Side-chain swaps in a minibinder against a CheX-like domain protein

The target is a chemotaxis phosphatase CheX-like domain-containing protein from Acidobacteriota.

Target sequence: MRLDFVKIFVDSTALMFRELIGPTVEVPSIAMKPSPVASREVMAIIGLAGEAQGRVIFDMDLFTAVQLAGHLLGEPSPGMTPLVRSSIAELASMAIGRAISQINDCGTKINMTPPTVITGANLVSYDQCFETLVAPIATAYGEVRVNITIQDLD

Starting binder: MKRTATFLLKIEPEFPGLPEKVVLDAKVELEDPSDPDDREEGVRLLSEALRQLEEASDAAEEAAKQ

Structure prediction before any mutation:
């Protein structure tokens, strides 16, 4: 597990939320959780490939997703529309894209997928061989959890 | 030398005792992770698998409304 990269992902996400919605953003802790990890109704998934491998998963309840999307769009949304899905994907890209650039600048070359947004009840994520590092990020619209697994290929 | 990245994601059923709603078990092999073309191809393959997962999840949700 690359704990140094985990911190970069969490810090980049927290910074993005502070820039987007203001200073009431807290990251109280980072905890290691065994698989399977229960998710909330909205899951944004980013795959990582290169000299390190893994994934970043953002999970949040439906209300939080709709509120964050409304803020980004500048108008309220009636629910989990395709536009809300696109907005959550954009938030995930902003949070992780900056972190990936920072990691690449330090000499570890990794690429990220576009985010994939999944919604539903009873979402659960499994990681192939490792525990997941979970960082809750408290925002004015609710909690967004960042779920990270990342390790070197060598 | 090839390197393998494995991605496993399971989506559990809405009701206990039914089969898993959606499973992604993707493996991406990179010949040289330091080569940007290999990383880009790896991401492309993983992105395609994630898109298929999204489609399967959406289809399963739509079916559940019926």
């Amino acid at each position: 597990m690359r704990l140094d990269f985990v911190k970069i992902f969490v810090d980049s996400t927290a910074l993005m939320f502070r820039e987007l919605i203001g200073p009431t953003v807290e990251v109280p802790s980072i905890a290691m959780k065994p698989s399977p990890v229960a998710s909330r109704e909205v899951m944004a998934i980013i795959g990582l490939a290169g000299e390190a491998q893994g994934r970043v998963i953002f999970d949040m309840d439906l209300f939080t997703a709709v509120q964050l999307a409304g803020h980004l769009l500048g108008e309220p949304s009636p629910g989990m529309t395709p536009l809300v899905r696109s907005s959550i994907a954009e938030l995930a890209s902003m949070a992780i894209g900056r972190a990936i650039s920072q990691i690449n600048d330090c000499g570890t070359k990794i690429n990220m997928t576009p985010p994939t947004v999944i919604t539903g009840a009873n979402l659960v994520s499994y990681d192939q061989c490792f525990e997941t590092l979970v960082a809750p990020i408290a925002t004015a619209y609710g909690e967004v959890r960042v779920n990270i697994t990342i390790q070197d290929l060598d | 030398m090839k390197r393998t990245a494995t991605f496993l994601l399971k989506i559990e059923p809405e009701f206990p005792g039914l089969p898993e709603k959606v499973v992604l078990d993707a493996k991406v092999e990179l010949e040289d992770p330091s080569d940007p073309d290999d990383r880009e191809e790896g991401v492309r393959l993983l992105s395609e698998a994630l898109r298929q997962l999204e489609e399967a999840s959406d289809a399963a949700e739509e079916a559940a409304k019926q």

None of these binders has been made or tested, and all structures and effects on binding are computed predictions.

The first mutant, L8A+L9P, leaves predicted affinity about where it was. In the starting binder's first strand, L8 makes a backbone hydrogen bond to target R55 and L9 rests on target I45. Neither replacement keeps a steady contact, the binder shifts, and its K10 and E12 let go of target Y126. Proline usually disrupts strand pairing, and the contacts do not explain why these losses cost so little. The starting binder remains the best design so far.

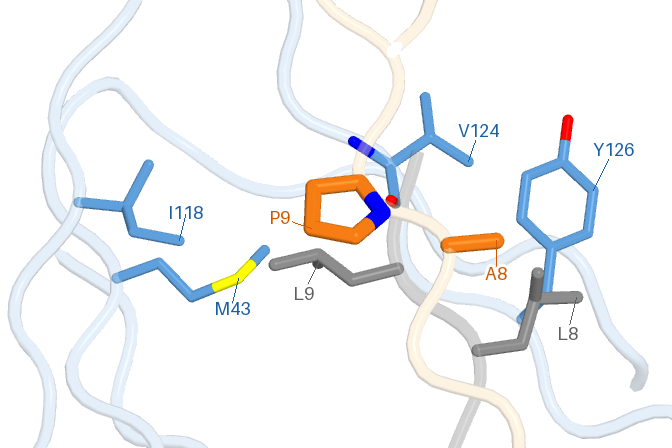
L8A+L9P near target M43, I118, V124 and Y126, with the old binder laid onto the new pose, old side chains gray, new ones orange and target residues blue. Here and below, any dashes link polar atoms that lie close in one sampled model; the text goes by what most predictions agree on, which may be fewer bonds.

L46E+S47Y, in the binder's helix, makes no real difference to the modelled interaction. L46 lies against target G47 and T113, whereas glutamate hydrogen-bonds to target Q53 and the backbone of L48. Tyrosine keeps the serine's contact with target T113 and reaches P114. The new polar bonds may simply offset the lost nonpolar packing. Neither swap is kept.

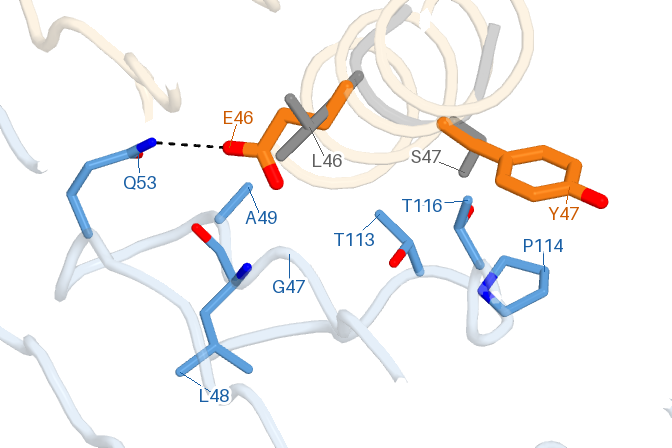
L46E+S47Y with target G47, L48, A49, Q53, T113, P114 and T116.

With S57I+E61H, predicted binding is essentially unchanged. Isoleucine sits on target I118, as serine did. Further along the helix, histidine bonds to the backbone of target T119, replacing the glutamate's hydrogen bonds to T119 and the G120 backbone. This end of the helix seems tolerant, and the starting binder stays.

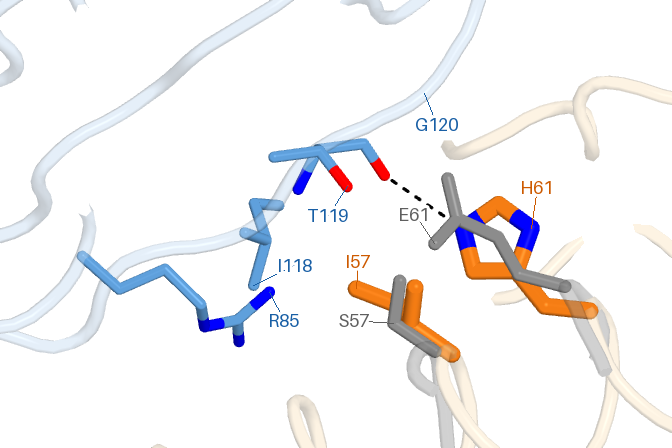
S57I+E61H with target R85, I118, T119 and G120.

L30P+S34D is predicted to impair binding severely. L30, in the binder's second strand, had packed on target G50, while loop residue S34 only grazed target E51. The mutant cannot be placed reliably on the target and is dropped. Proline may distort the strand and aspartate may repel E51, but neither cause is isolated.

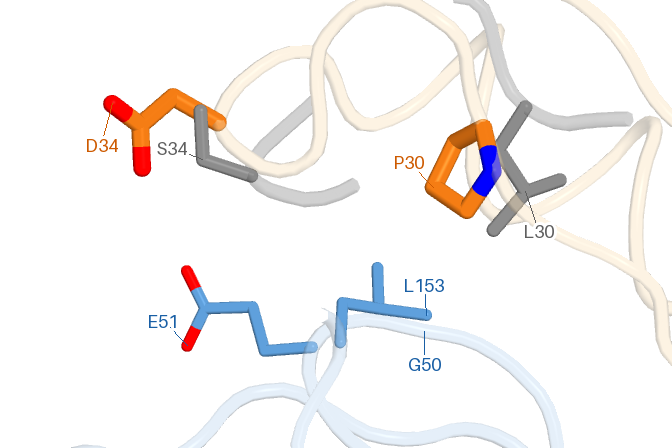
L30P+S34D with target G50, E51 and L153.

For L50I+L53Q, predicted affinity falls sharply, and the binding geometry becomes uncertain. Binder L50 had reached from the helix to target I45, T113 and T116, with L53 at the fringe of target I45 and I118. Isoleucine branches closer to the backbone and glutamine is polar, so either could spoil this largely nonpolar fit. Both are discarded.

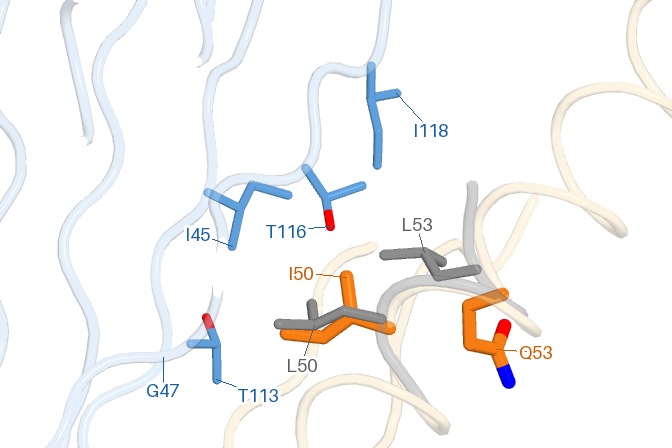
L50I+L53Q with target I45, G47, T113, T116 and I118.

L8S+P13Q is predicted to bind far more weakly and is set aside. Binder P13 had no steady target contact, and the bond from L8 to target R55 uses backbone atoms that serine also has. With no trustworthy model of the complex, the contacts offer little explanation, particularly since alanine was tolerated at position 8.

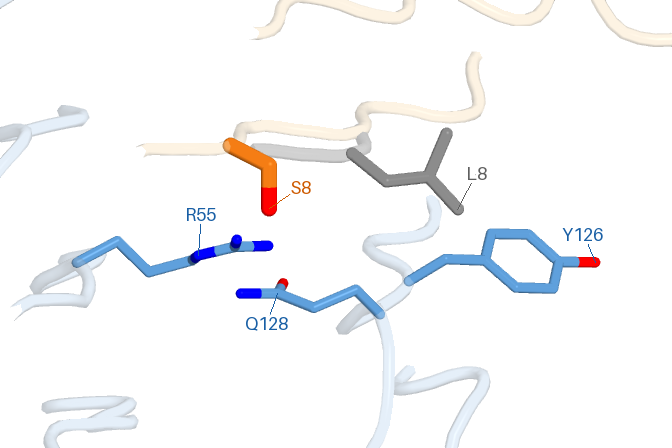
L8S near target R55, Y126 and Q128, with the mutant laid onto the earlier design's pose.

S34T+L53F has little effect on predicted affinity. Two glancing contacts become firmer, with threonine against target E51 and phenylalanine against target I118, but binder E12 loses its hydrogen bond to target Y126. There is evidently room for an aromatic ring at position 53, though the pair brings no net gain and is not kept.

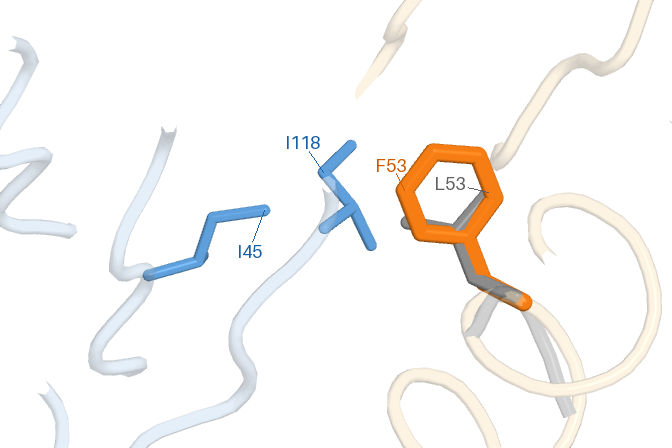
L53F with target I45 and I118.

The modelled interaction gets weaker with L8V+L30E. Glutamate hydrogen-bonds to target Q53 and the G50 backbone, where leucine only packed. Valine merely brushes target Y126, and the backbone bond to R55 disappears, along with the packing of binder F7 on target R55 and binder L9 on target I45. A loosened first strand probably outweighs the new bonds, and the mutant is dropped.

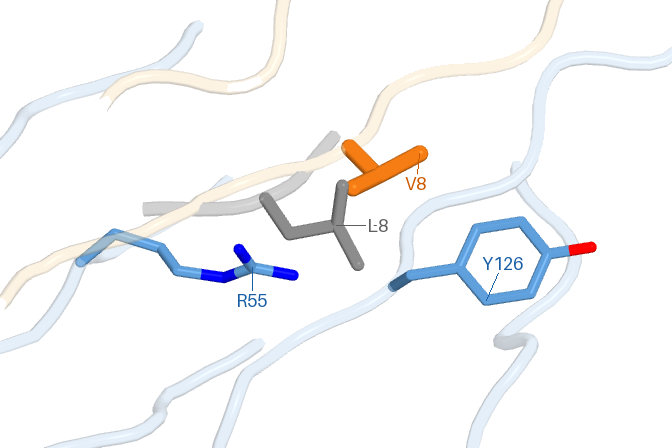
L8V with target R55 and Y126.

A5L+D58E is predicted to bind about as well as the best design so far, which it does not replace. Leucine packs on target A49 as well as Q53, but lacks the alanine's backbone bond to Q53. The longer acid at 58 gives up the salt bridge to target R85. Elsewhere, binder S57 gains a bond to the target T119 backbone and binder L9 leaves target I45, so gains and losses may cancel.

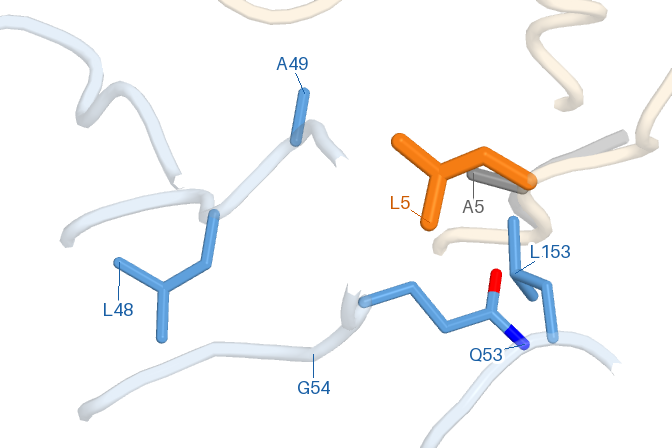
A5L with target L48, A49, Q53, G54 and L153.

Predicted affinity decreases with K10M+L50S. Methionine lies on target Y126 as lysine did, although binder E12 no longer hydrogen-bonds to that tyrosine. Serine retains only target T116, losing the leucine's hold on I45 and T113. A small polar side chain probably leaves this patch underfilled, though the methionine may also contribute. Neither is carried forward.

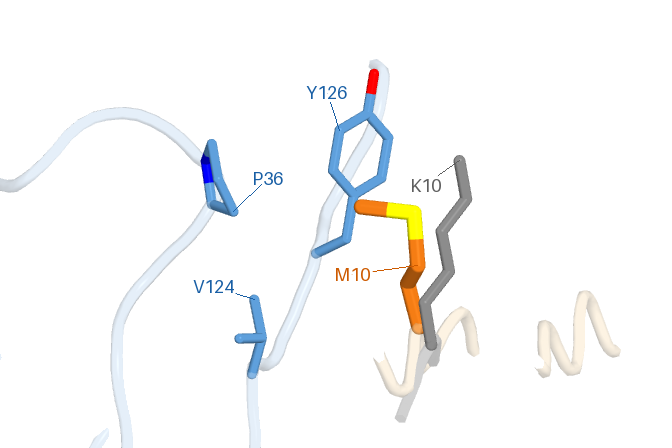
K10M with target P36, V124 and Y126.

L8E+E14Q+R51Y is predicted to weaken binding greatly, and yields no dependable complex. Binder E14 and R51 had only skimmed target N122 and T116, respectively. Position 8, with its backbone bond to target R55, was more directly engaged, but the three effects cannot be separated. The starting binder stays.

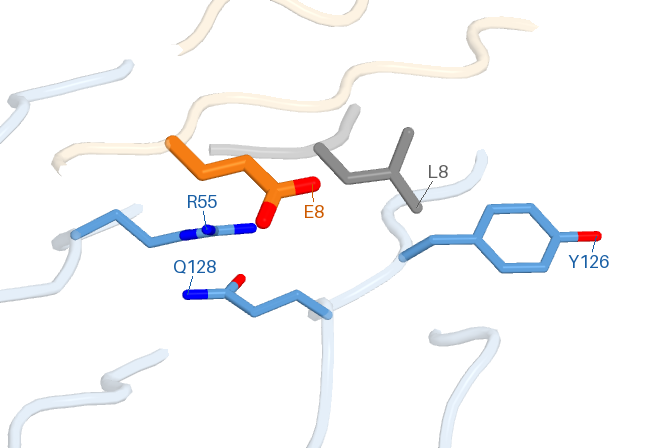
L8E near target R55, Y126 and Q128, with the mutant laid onto the earlier design's pose.

P33S+V43A is predicted to improve binding. Loop residue P33 had packed on target G50, E51 and L153, and helix residue V43 on target N111, M112 and T113. Both replacements touch the target only lightly. Elsewhere, binder R3 gains a bond to the target L153 backbone, binder A5 packs on L153, and binder I11 reaches target I118. The smaller side chains may let the first strand settle more closely. This becomes the best design so far.

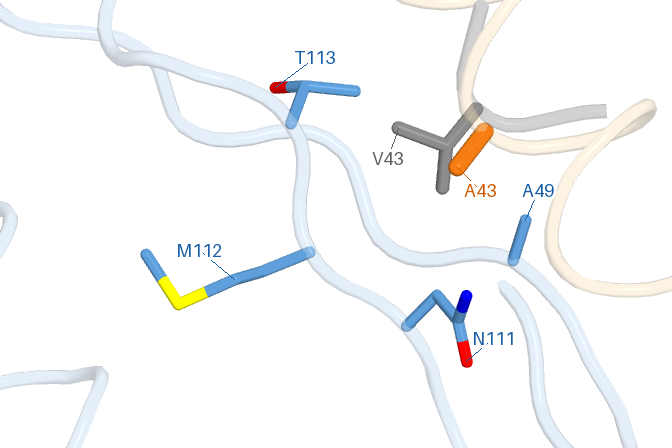
V43A with target A49, N111, M112 and T113.

On that background, P13V+L30F+A43M increases predicted affinity. Methionine packs against target A49, N111, M112 and T113, which alanine hardly reached, and its unbranched, flexible chain may suit this spot. Valine adds target G120 to the proline's contact with L123, and restores a backbone NH to the strand. Phenylalanine rests on target Q53, as leucine did in the parent. Binder T6 also gains a backbone bond to target Q53, while binder R3 loses its salt bridge to target D154. The three swaps share the credit and are carried forward.

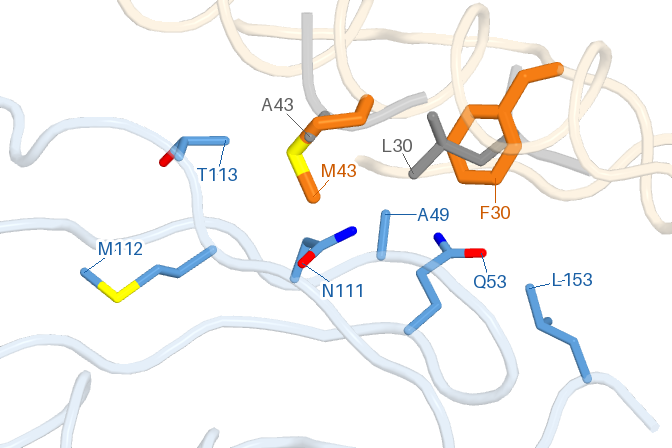
L30F+A43M with target A49, Q53, N111, M112, T113 and L153.

Adding K10R+S33V makes the modelled interaction stronger. Arginine preserves both the lysine's backbone pairing with target Y126 and its packing on that residue. Serine had no steady contact in the parent, whereas valine meets target L153, a natural nonpolar partner. Binder E54 also gains packing on target V117, while binder R39 loses a salt bridge to target E51. The valine contact is a plausible but unisolated source of the gain. This is now the best design so far.

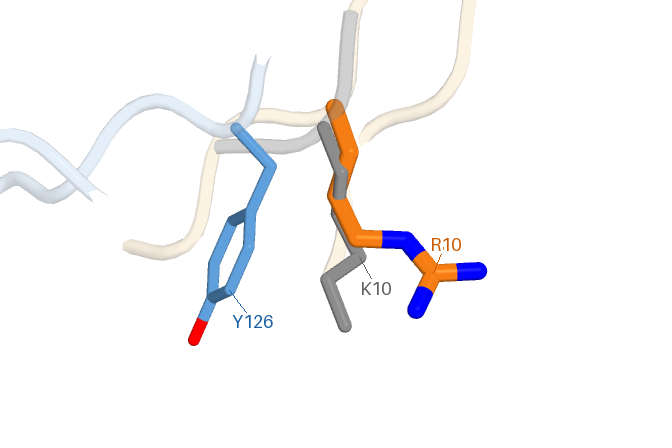
K10R with target Y126.

R3Y+E12R is predicted to bind more weakly. Tyrosine makes no steady contact, forfeiting the arginine's salt bridge to target D154 and its bond to the L153 backbone. At position 12, arginine keeps the backbone pairing with target V124 and a hydrogen bond to Y126, but packs on V124 instead of Y126. Binder L50 also leaves target I45. These losses seem to outweigh new helix contacts at target I118 and T119, and the swaps are not kept.

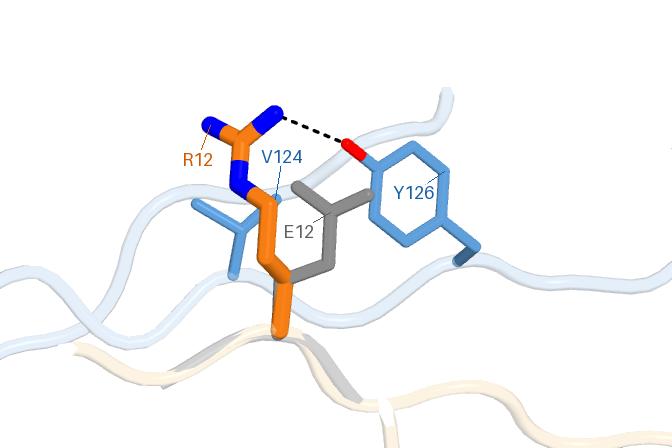
E12R with target V124 and Y126.

With E12Y+L24F, the modelled interaction gets much weaker. Tyrosine still pairs with the target V124 backbone and packs on Y126, but lacks the glutamate's hydrogen bond. Phenylalanine loses the leucine's faint contact with target I118. Binder R10, L50 and E54 also give up contacts with target Y126, I45 and V117, respectively, suggesting that the bulky rings disturb the wider fit. The mutant is dropped.

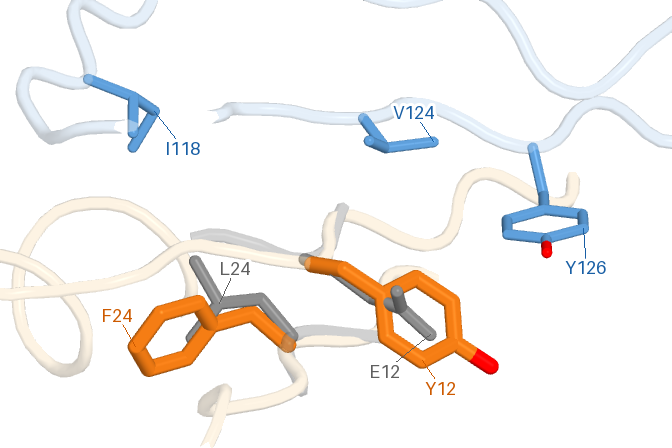
E12Y+L24F with target I118, V124 and Y126.

L50N+E54V brings a large decrease in predicted affinity, with no reliable placement of the binder. L50 had packed on target I45 and T113, while E54 formed a salt bridge with target R85 and a hydrogen bond to the V117 backbone. A polar residue on the nonpolar patch and a nonpolar one facing the charge are both likely mismatches. Neither is kept.

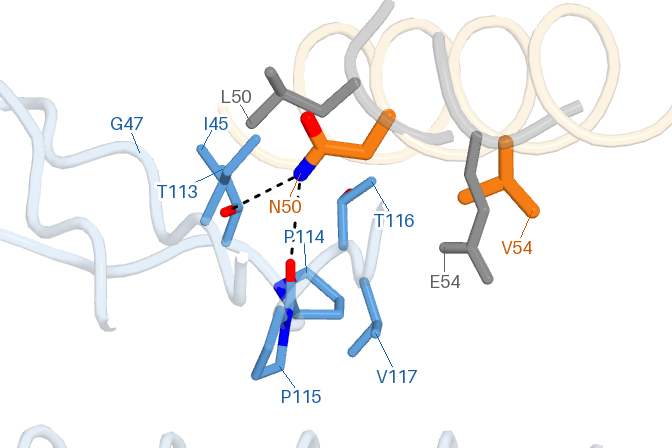
L50N+E54V with target I45, G47, T113, P114, P115, T116 and V117.

The best design overall differs from the start by K10R+P13V+L30F+P33V+V43M. It is predicted to bind far more tightly, and its interface is modelled with confidence.

Final binder: MKRTATFLLRIEVEFPGLPEKVVLDAKVEFEDVSDPDDREEGMRLLSEALRQLEEASDAAEEAAKQ

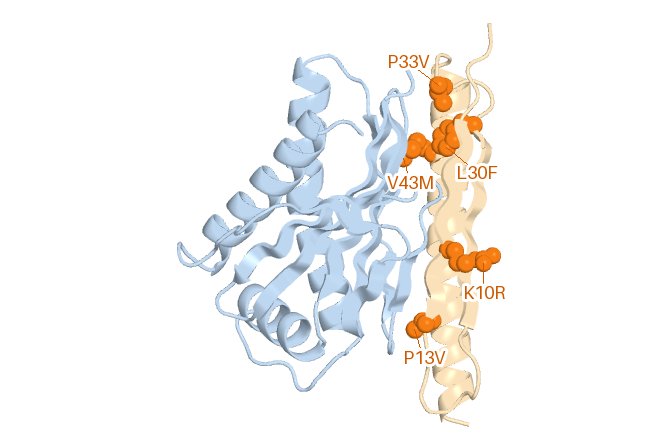
The whole final complex, with the target pale blue, the binder pale orange and side chains that differ from the start as orange spheres.

For this target, the predictions favor a binder strand whose R10, E12 and E14 pair through their backbones with target Y126, V124 and A121. Along that strand, they favor nonpolar side chains at 9, 11 and 13, covering target M43, I45, I118 and L123, a long basic residue at 10, and glutamate at 12 to hydrogen-bond with target Y126. Arginine at binder position 3 complements target D154.

In the binder's helix, the favored pattern is methionine at 43 against target A49 and N111 to T113, leucine at 50 against target I45 and T113, and acids at 54 and 58 facing target R85, although the salt bridge from 58 appears dispensable. Phenylalanine at 30 and valine at 33 add nonpolar cover for target A49 and L153.

The predictions argue against replacing binder L50 or E12, putting serine, valine or glutamate at 8, and putting proline or glutamate at 30. Each of these swaps came with others, so the warnings apply most firmly to the combinations tried.